# Substitutions in a nanobody against Pseudomonas acyl carrier protein

Target, Pseudomonas acyl carrier protein: MNRNEIQQHVFNTIGRILVDKSEIHEDSSFKDLMLDEDDVNELFKQLQDDYGFEFPAAVKLRAVEKPEELILPMLVDLILMLKKDQPKRSGEKTEGTSKE

Starting nanobody (both chains numbered sequentially): QVQLVESGGGLVQAGGSLRLSCAASGRGFIIILSGWFRQAPGKERDIVAAISPEEDYTYYADSVKGRFTISRDNAKNTVYLQMNSLKPEDTAVYYCNAHVQREDEEDLYPSWGQGTQVTVSS

The two are predicted to dock like this:
Amino acid sequence: MNRNEIQQHVFNTIGRILVDKSEIHEDSSFKDLMLDEDDVNELFKQLQDDYGFEFPAAVKLRAVEKPEELILPMLVDLILMLKKDQPKRSGEKTEGTSKE
Amino acid sequence: QVQLVESGGGLVQAGGSLRLSCAASGRGFIIILSGWFRQAPGKERDIVAAISPEEDYTYYADSVKGRFTISRDNAKNTVYLQMNSLKPEDTAVYYCNAHVQREDEEDLYPSWGQGTQVTVSS
């Protein structure tokens, strides 16, 4: 999964959580998204489940206590840093981003 | 294969400084150096600092903010961690991290160095 696929998945996940929401921008902070603590916990739980890792506790705490200091590009890059290697598919395709 | 080689660790007195370096190599791969983690005895590996691919932003753990600085030199394929005002609590093995992609594939995965020991004495 490449960075664009992760970014899109993060956007889609936030979009599902924010039933009645503001627009999500590429560089939105957690403050801009107006996520409450339950939404933040739900978001991190889903991303951790999807990518097979745990975010450091300090990152989750920052998202709640200093939401202006955690922007979406940083969250995407943290996922890239921490995700487990995905097994090569055994006949199943990953979500397709364009291949060149 | 991809190789990440950390250097610059050692023993230093509290209040001192160290500069860690991580150099990456790997023919047939795209390698993006992205951050530093550390692992103290009996603890899990935890994030210390991260830097975006384009250096638009940096992340620092609260415990190191203002004391540590991450930087990257893409021409040398090297990431640095400048550690100032070191405390005994900073004692850990420090690991650099990269995102790697084979040139013929779309998938990215993390790669880690072997680690370099930093010991801060009182």
């Amino acid at each position: 999964m490449n960075r664009n696929e992760i970014q899109q998945h993060v956007f889609n996940t936030i979009g599902r959580i924010l039933v009645d929401k503001s627009e999500i921008h590429e560089d939105s902070s957690f403050k801009d998204l107006m996520l409450d603590e339950d939404d933040v916990n739900e978001l991190f739980k889903q991303l951790q489940d999807d990518y097979g890792f745990e975010f450091p506790a300090a990152v989750k705490l920052r998202a709640v206590e200093k939401p202006e200091e955690l922007i979406l590009p940083m969250l995407v890059d943290l996922i890239l840093m921490l995700k487990k290697d995905q097994p090569k598919r055994s006949g199943e395709k990953t979500e397709g981003t364009s291949k060149e | 294969q991809v190789q990440l080689v950390e250097s610059g660790g050692g023993l230093v007195q509290a209040g001192g400084s160290l500069r860690l370096s991580c150099a990456a190599s790997g023919r047939g791969f795209i390698i993006i150096l992205s951050g530093w983690f550390r692992q103290a005895p009996g603890k899990e590996r935890d994030i210390v600092a991260a830097i975006s691919p384009e250096e638009d932003y940096t992340y620092y753990a609260d415990s190191v903010k203002g004391r540590f600085t991450i930087s990257r030199d893409n021409a040398k394929n090297t990431v640095y961690l400048q550690m100032n005002s070191l405390k005994p609590e900073d004692t850990a093995v420090y690991y650099c991290n990269a995102h790697v992609q084979r040139e013929d594939e779309e998938d990215l995965y993390p790669s880690w160095g072997q680690g370099t020991q930093v010991t801060v004495s009182s």

All structures and binding changes were computed by modelling the interface, and none was measured.

## Target M81 and the CDR2 tyrosines

In trial 1, N97M/P110S was predicted to impair binding relative to the template, the best design so far and initially the starting nanobody. In CDR3, N97 had rested on target M81, while P110 grazed the region from target L80 to D85. The variant could not be placed reliably, leaving the cause open.

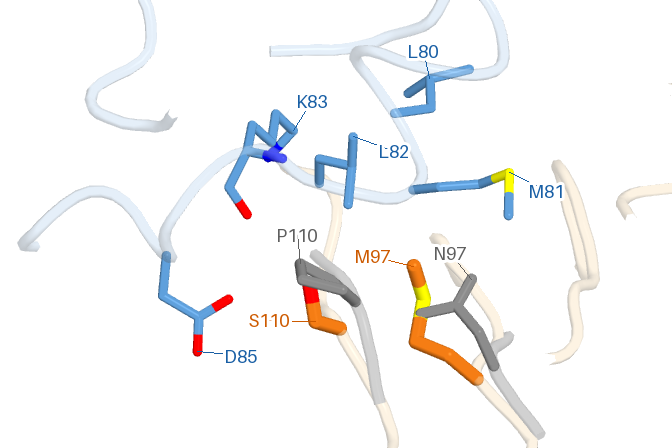
N97M/P110S overlaid on the template pose near target M81 and D85, with old side chains gray, new ones orange and target residues blue. Here and below, any dashes link polar atoms that lie close in one sampled model; some don't hold up in repeat predictions, and the text doesn't count them.

S34T/Y57F came out behind in the prediction in trial 2, with an uncertain pose. S34 in CDR1 had touched target M81. Y57 in CDR2 had covered target I71, P73, M74 and D77, hydrogen-bonding to D77 and the backbone of P73 and M74. Phenylalanine lacks the hydroxyl for such bonds, although the bulkier threonine may also have mattered.

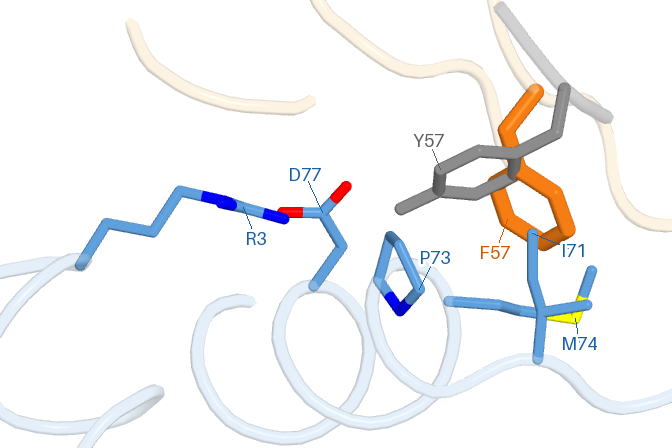
Y57F overlaid on the template pose beside target I71, P73, M74 and D77.

Trial 3, H99L/P110D, underperformed in silico and gave no dependable pose. H99 in CDR3 had lain against target L80 and hydrogen-bonded to its backbone. Leucine cannot make that bond, and aspartate at binder position 110 might have been repelled by target D85.

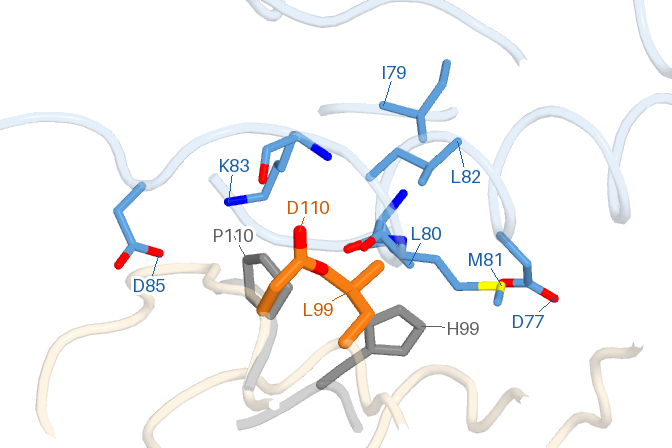
H99L/P110D overlaid on the template pose near target L80, M81 and D85.

Y59V/E106R was predicted to bind worse in trial 4. Binder Y59 had spanned target V59, R62 and M74, and E106 in CDR3 had hydrogen-bonded to target N2. Removing the ring or reversing the charge could have been responsible, but the pose was too uncertain to tell.

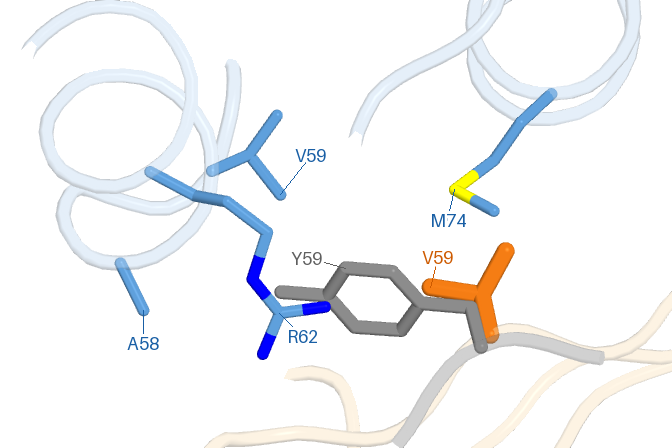
Y59V overlaid on the template pose beside target V59, R62 and M74.

In trial 5, G35K/N97S also came out behind in the prediction, without a settled pose. Binder G35 had brushed target M81, and N97 had packed against it. Lysine brought bulk and charge toward this nonpolar side chain, while serine offered it less surface.

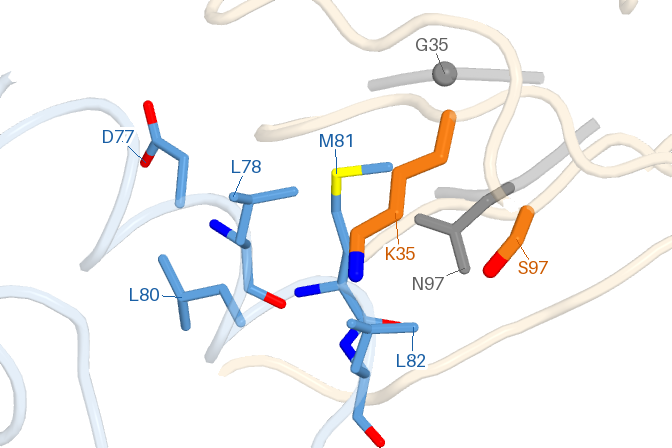
G35K/N97S overlaid on the template pose around target M81.

## CDR3 beside target L80 and D85

P110S alone was predicted to improve binding in trial 6 and became the template. Where proline had only grazed the target, serine, which can donate hydrogen bonds, formed one with target D85. The pose shifted: binder D62 reached target A58, Y57 lost target I71 and its bond to the M74 backbone, and L108 left target N2. This result implicated N97M in the setback of trial 1.

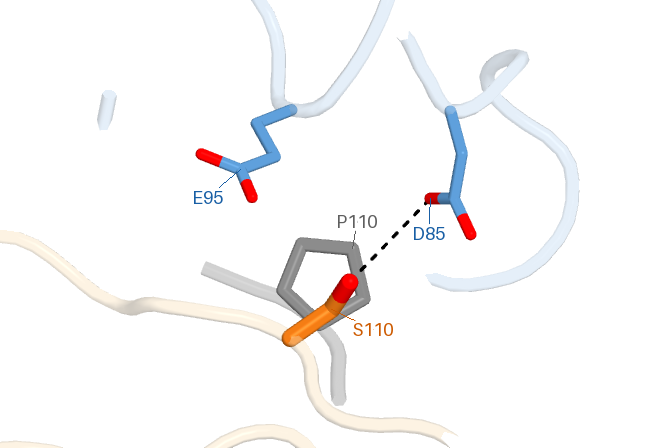
P110S near target D85, with the old binder overlaid on the new pose.

Trial 7, Y57L/S110N, was predicted to bind far worse, and its pose was unresolved. Binder Y57 had packed on target P73 and M74 and hydrogen-bonded to D77 and the P73 backbone. Leucine gave up that polar capacity, and asparagine may have fitted target D85 less well than serine.

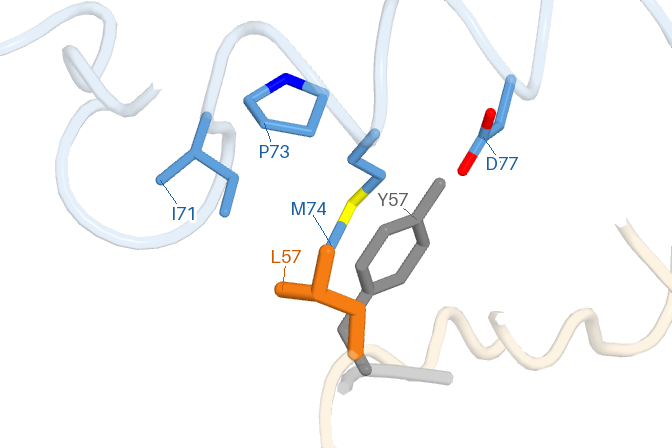
Y57L beside target P73, M74 and D77.

I32D/H99I outperformed the template in silico in trial 8 and was carried forward. Binder position 32, in CDR1, made no lasting contact before or after. I99 lay against target L80 and M81 as histidine had, plausibly suiting these nonpolar residues better, though neither substitution was tested alone. In the shifted pose, binder S34, I47 and Y57 regained target M81, P56 and I71, respectively, while L33 left target D77 and M81, and I47 left L82.

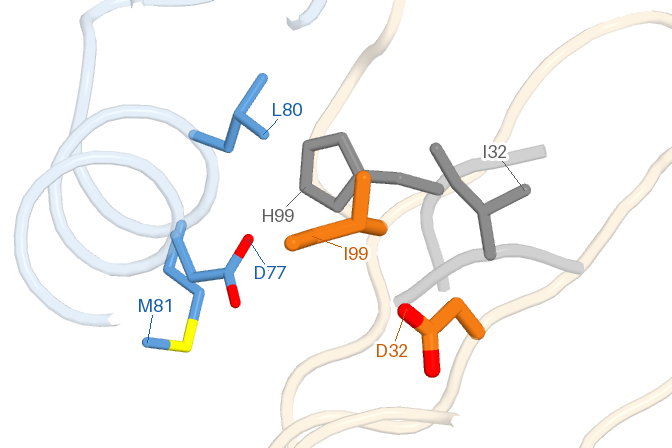
I32D/H99I near target D77, L80 and M81.

## CDR1 and CDR2 along target P73 to M81

In trial 9, S34G/Y57V was predicted to impair binding severely. Binder G34 scarcely reached target M81, and V57 only skimmed M74 and D77, losing tyrosine's packing and hydrogen bond. As the pose moved, binder L33 settled on target D77, L80 and M81, but D107 and L108 lost their bonds to the target M1 backbone. The smaller side chains probably left too little to hold the original arrangement.

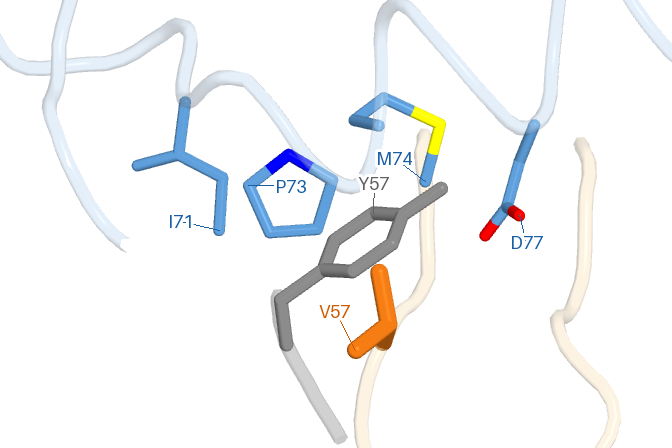
Y57V beside target I71, P73, M74 and D77.

S34A/Y57Q came out far behind in the prediction in trial 10, with no trustworthy pose. Alanine removed the binder hydroxyl beside target M81. Glutamine could still hydrogen-bond, but was probably a poor cover for nonpolar target I71, P73 and M74.

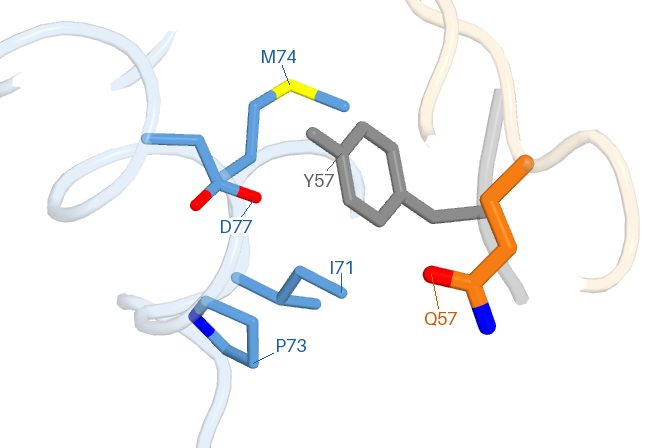
Y57Q beside target I71, P73, M74 and D77.

Trial 11, Y59L/D107N, underperformed markedly in silico and could not be positioned with confidence. Leucine offered target V59, R62 and M74 less reach than tyrosine. Asparagine removed the charge from binder D107, which had hydrogen-bonded to the backbone of target M1. Either change could account for the loss.

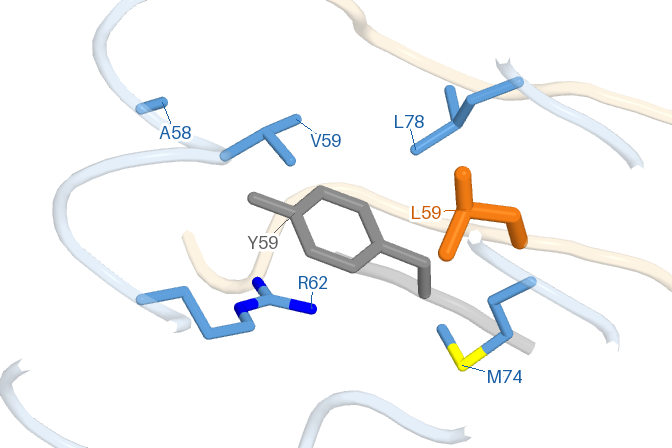
Y59L beside target V59, R62 and M74.

S34M on its own was predicted to bind much worse in trial 12. Serine had fitted against target M81, whereas the methionine variant had no reliable pose. A long side chain probably lacked room here, even a hydrophobic one.

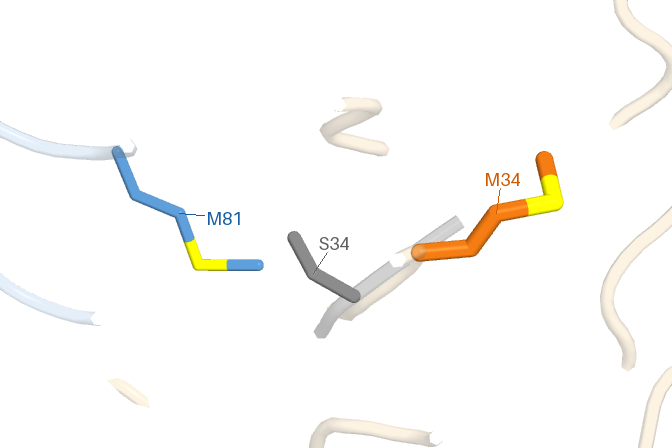
S34M beside target M81.

In trial 13, Y57L/Y59D fell far behind in the prediction, again with a doubtful pose. Both binder rings flanking target M74 were removed. Aspartate might have paired with target R62, but could hardly replace tyrosine's packing on V59 and M74.

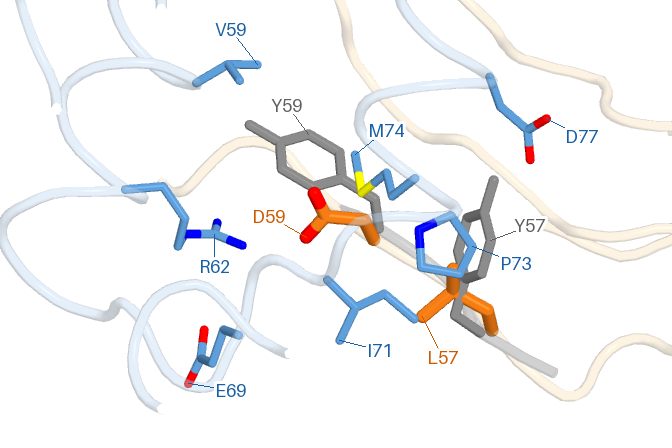
Y57L/Y59D overlaid on the template pose near target V59, R62, P73 and M74.

S52N was predicted to impair binding in trial 14. Serine in CDR2 had made no persistent contact, and asparagine gained a hydrogen bond to target D77. Binder L33 also reached target D77 and M81, but S34 lost target M81, L108 its backbone bond to K83, and Y109 its contact with D85. The new bond apparently did not offset the accompanying changes.

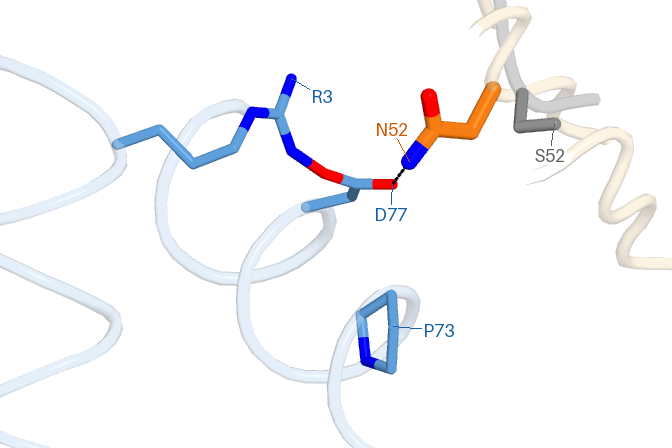
S52N near target P73 and D77.

Trial 15, S34K/D107S, underperformed heavily in silico, and no clear pose emerged. Lysine placed a long, charged side chain beside target M81, where methionine had already fared poorly. Serine replaced the binder carboxylate that had engaged the target M1 backbone.

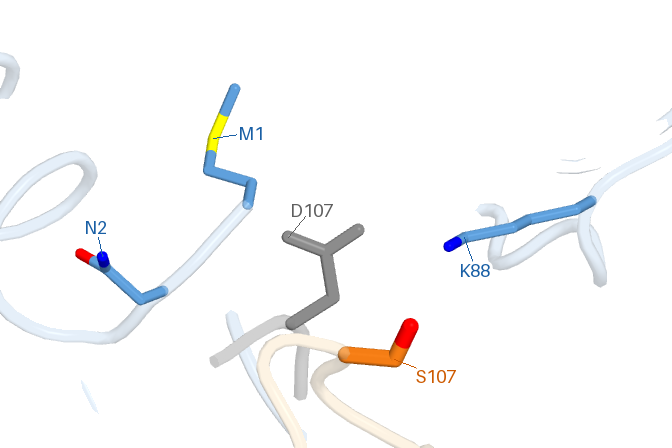
D107S overlaid on the template pose near target M1 and N2.

## The helical face and the target's N-terminus

L33V/Y57I was predicted to bind better in trial 16 and became the template. Binder L33 had lacked a stable contact, whereas V33 packed against target D77, L80 and M81. I57 kept tyrosine's packing on target I71, P73 and M74 without the D77 hydrogen bond, which was therefore dispensable in this background. Binder D32 gained a salt bridge to target R3.

In exchange, binder D107 came near the like-charged target E5, and S34, L108 and Y109 lost their links to target M81, K83 and D85. The paired substitutions could not be credited separately.

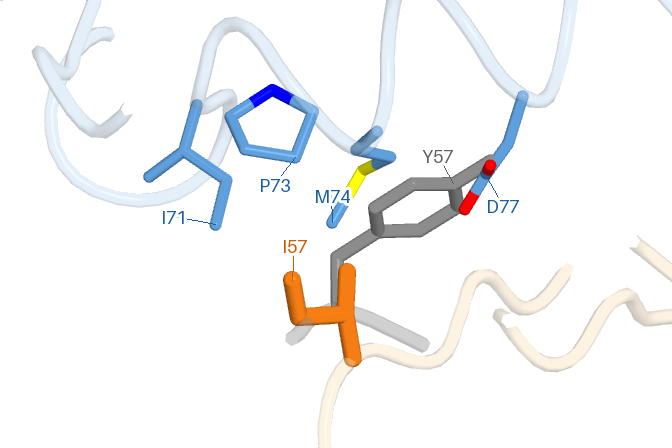
Y57I beside target I71, P73, M74 and D77, with the old binder overlaid on the new pose.

In trial 17, D32N/D107G was predicted to impair binding sharply, leaving the pose undetermined. Both binder aspartates had sat near acidic target residues, D77 and E5, respectively. Any relief of repulsion was probably outweighed by losing the salt bridge to target R3, the side-chain contacts with M1, or both.

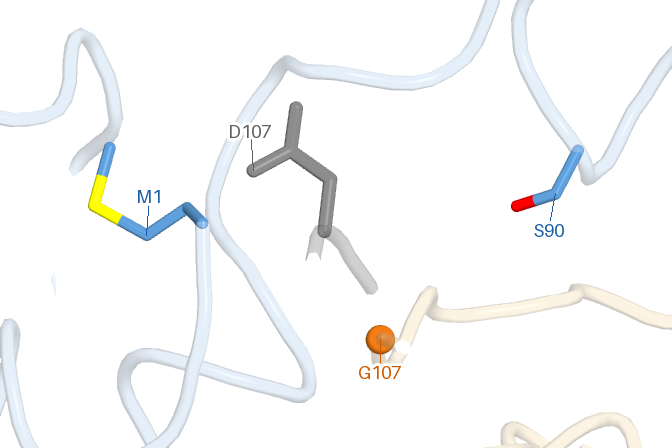
D107G near target M1.

S34R/S52T came out well behind in the prediction in trial 18, by a large margin and without a credible pose. The two binder serines had only lightly touched target M81 and D77, respectively. Arginine was probably too large for position 34, although threonine's added methyl group may have contributed.

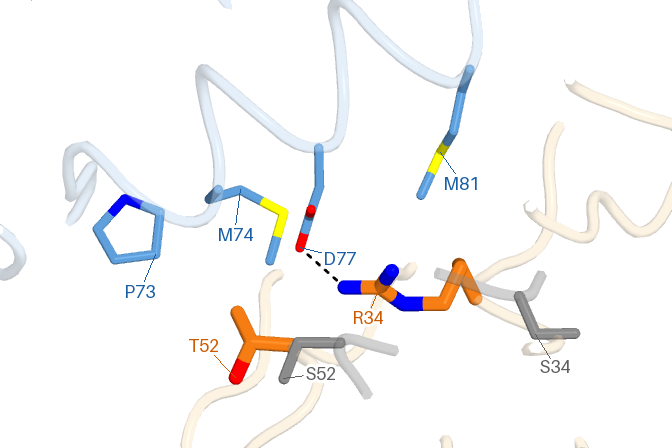
S34R/S52T near target D77 and M81.

Trial 19, E55S/N97L, outperformed the template in silico and was retained. Binder position 55, in CDR2, had no consistent contact either way. L97 packed on target M81 as asparagine had, and binder S110 regained a hydrogen bond to target D85. Leucine plausibly suited the methionine better, but hydrophobicity alone would not explain the earlier N97M result, so shape, background or E55S may have mattered.

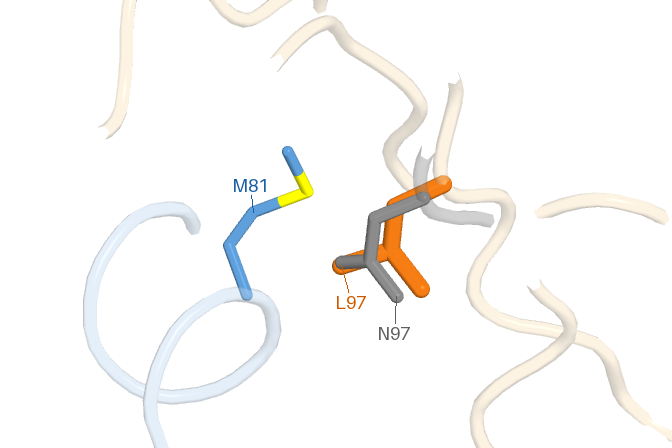
N97L beside target M81.

## What the target asks of a binder

The best design carried I32D/L33V/E55S/Y57I/N97L/H99I/P110S. It had a confidently modelled interface and was predicted to bind far better than the starting nanobody.

Final sequence: QVQLVESGGGLVQAGGSLRLSCAASGRGFIIDVSGWFRQAPGKERDIVAAISPESDITYYADSVKGRFTISRDNAKNTVYLQMNSLKPEDTAVYYCLAIVQREDEEDLYSSWGQGTQVTVSS

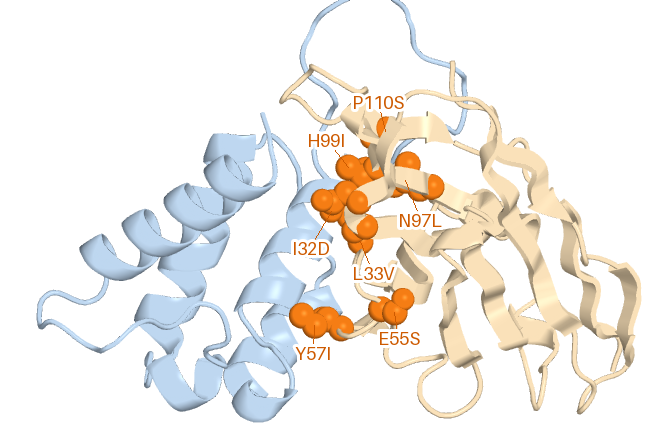
The final complex, with the target pale blue, the binder pale orange and side chains that differ from the start as orange spheres.

The predictions favored a nonpolar surround for target M81 and its neighbors L80 and L82, supplied by binder V33, L97 and I99 together with F37, I47 and A50. Target I71, P73 and M74 accepted isoleucine or tyrosine at binder position 57. Variants with F, L, V or Q there fell behind, always alongside another substitution. The predictions also favored keeping the binder Y59 ring against target V59, R62, M74 and L78.

Polar contacts bordered this core. Serine at binder position 110, bonded to target D85, was the only gain traced to a single substitution. The favored design also paired binder D32, D62 and K65 with target R3, R62 and E69, respectively, and held the target M1 backbone through D107 and L108.

The predictions disfavored long side chains at binder position 34, where no variant improved on serine, and asparagine at 52 despite its added hydrogen bond. Every variant replacing binder Y59 or D107, or neutralizing D32, also fell behind, though each carried a second change.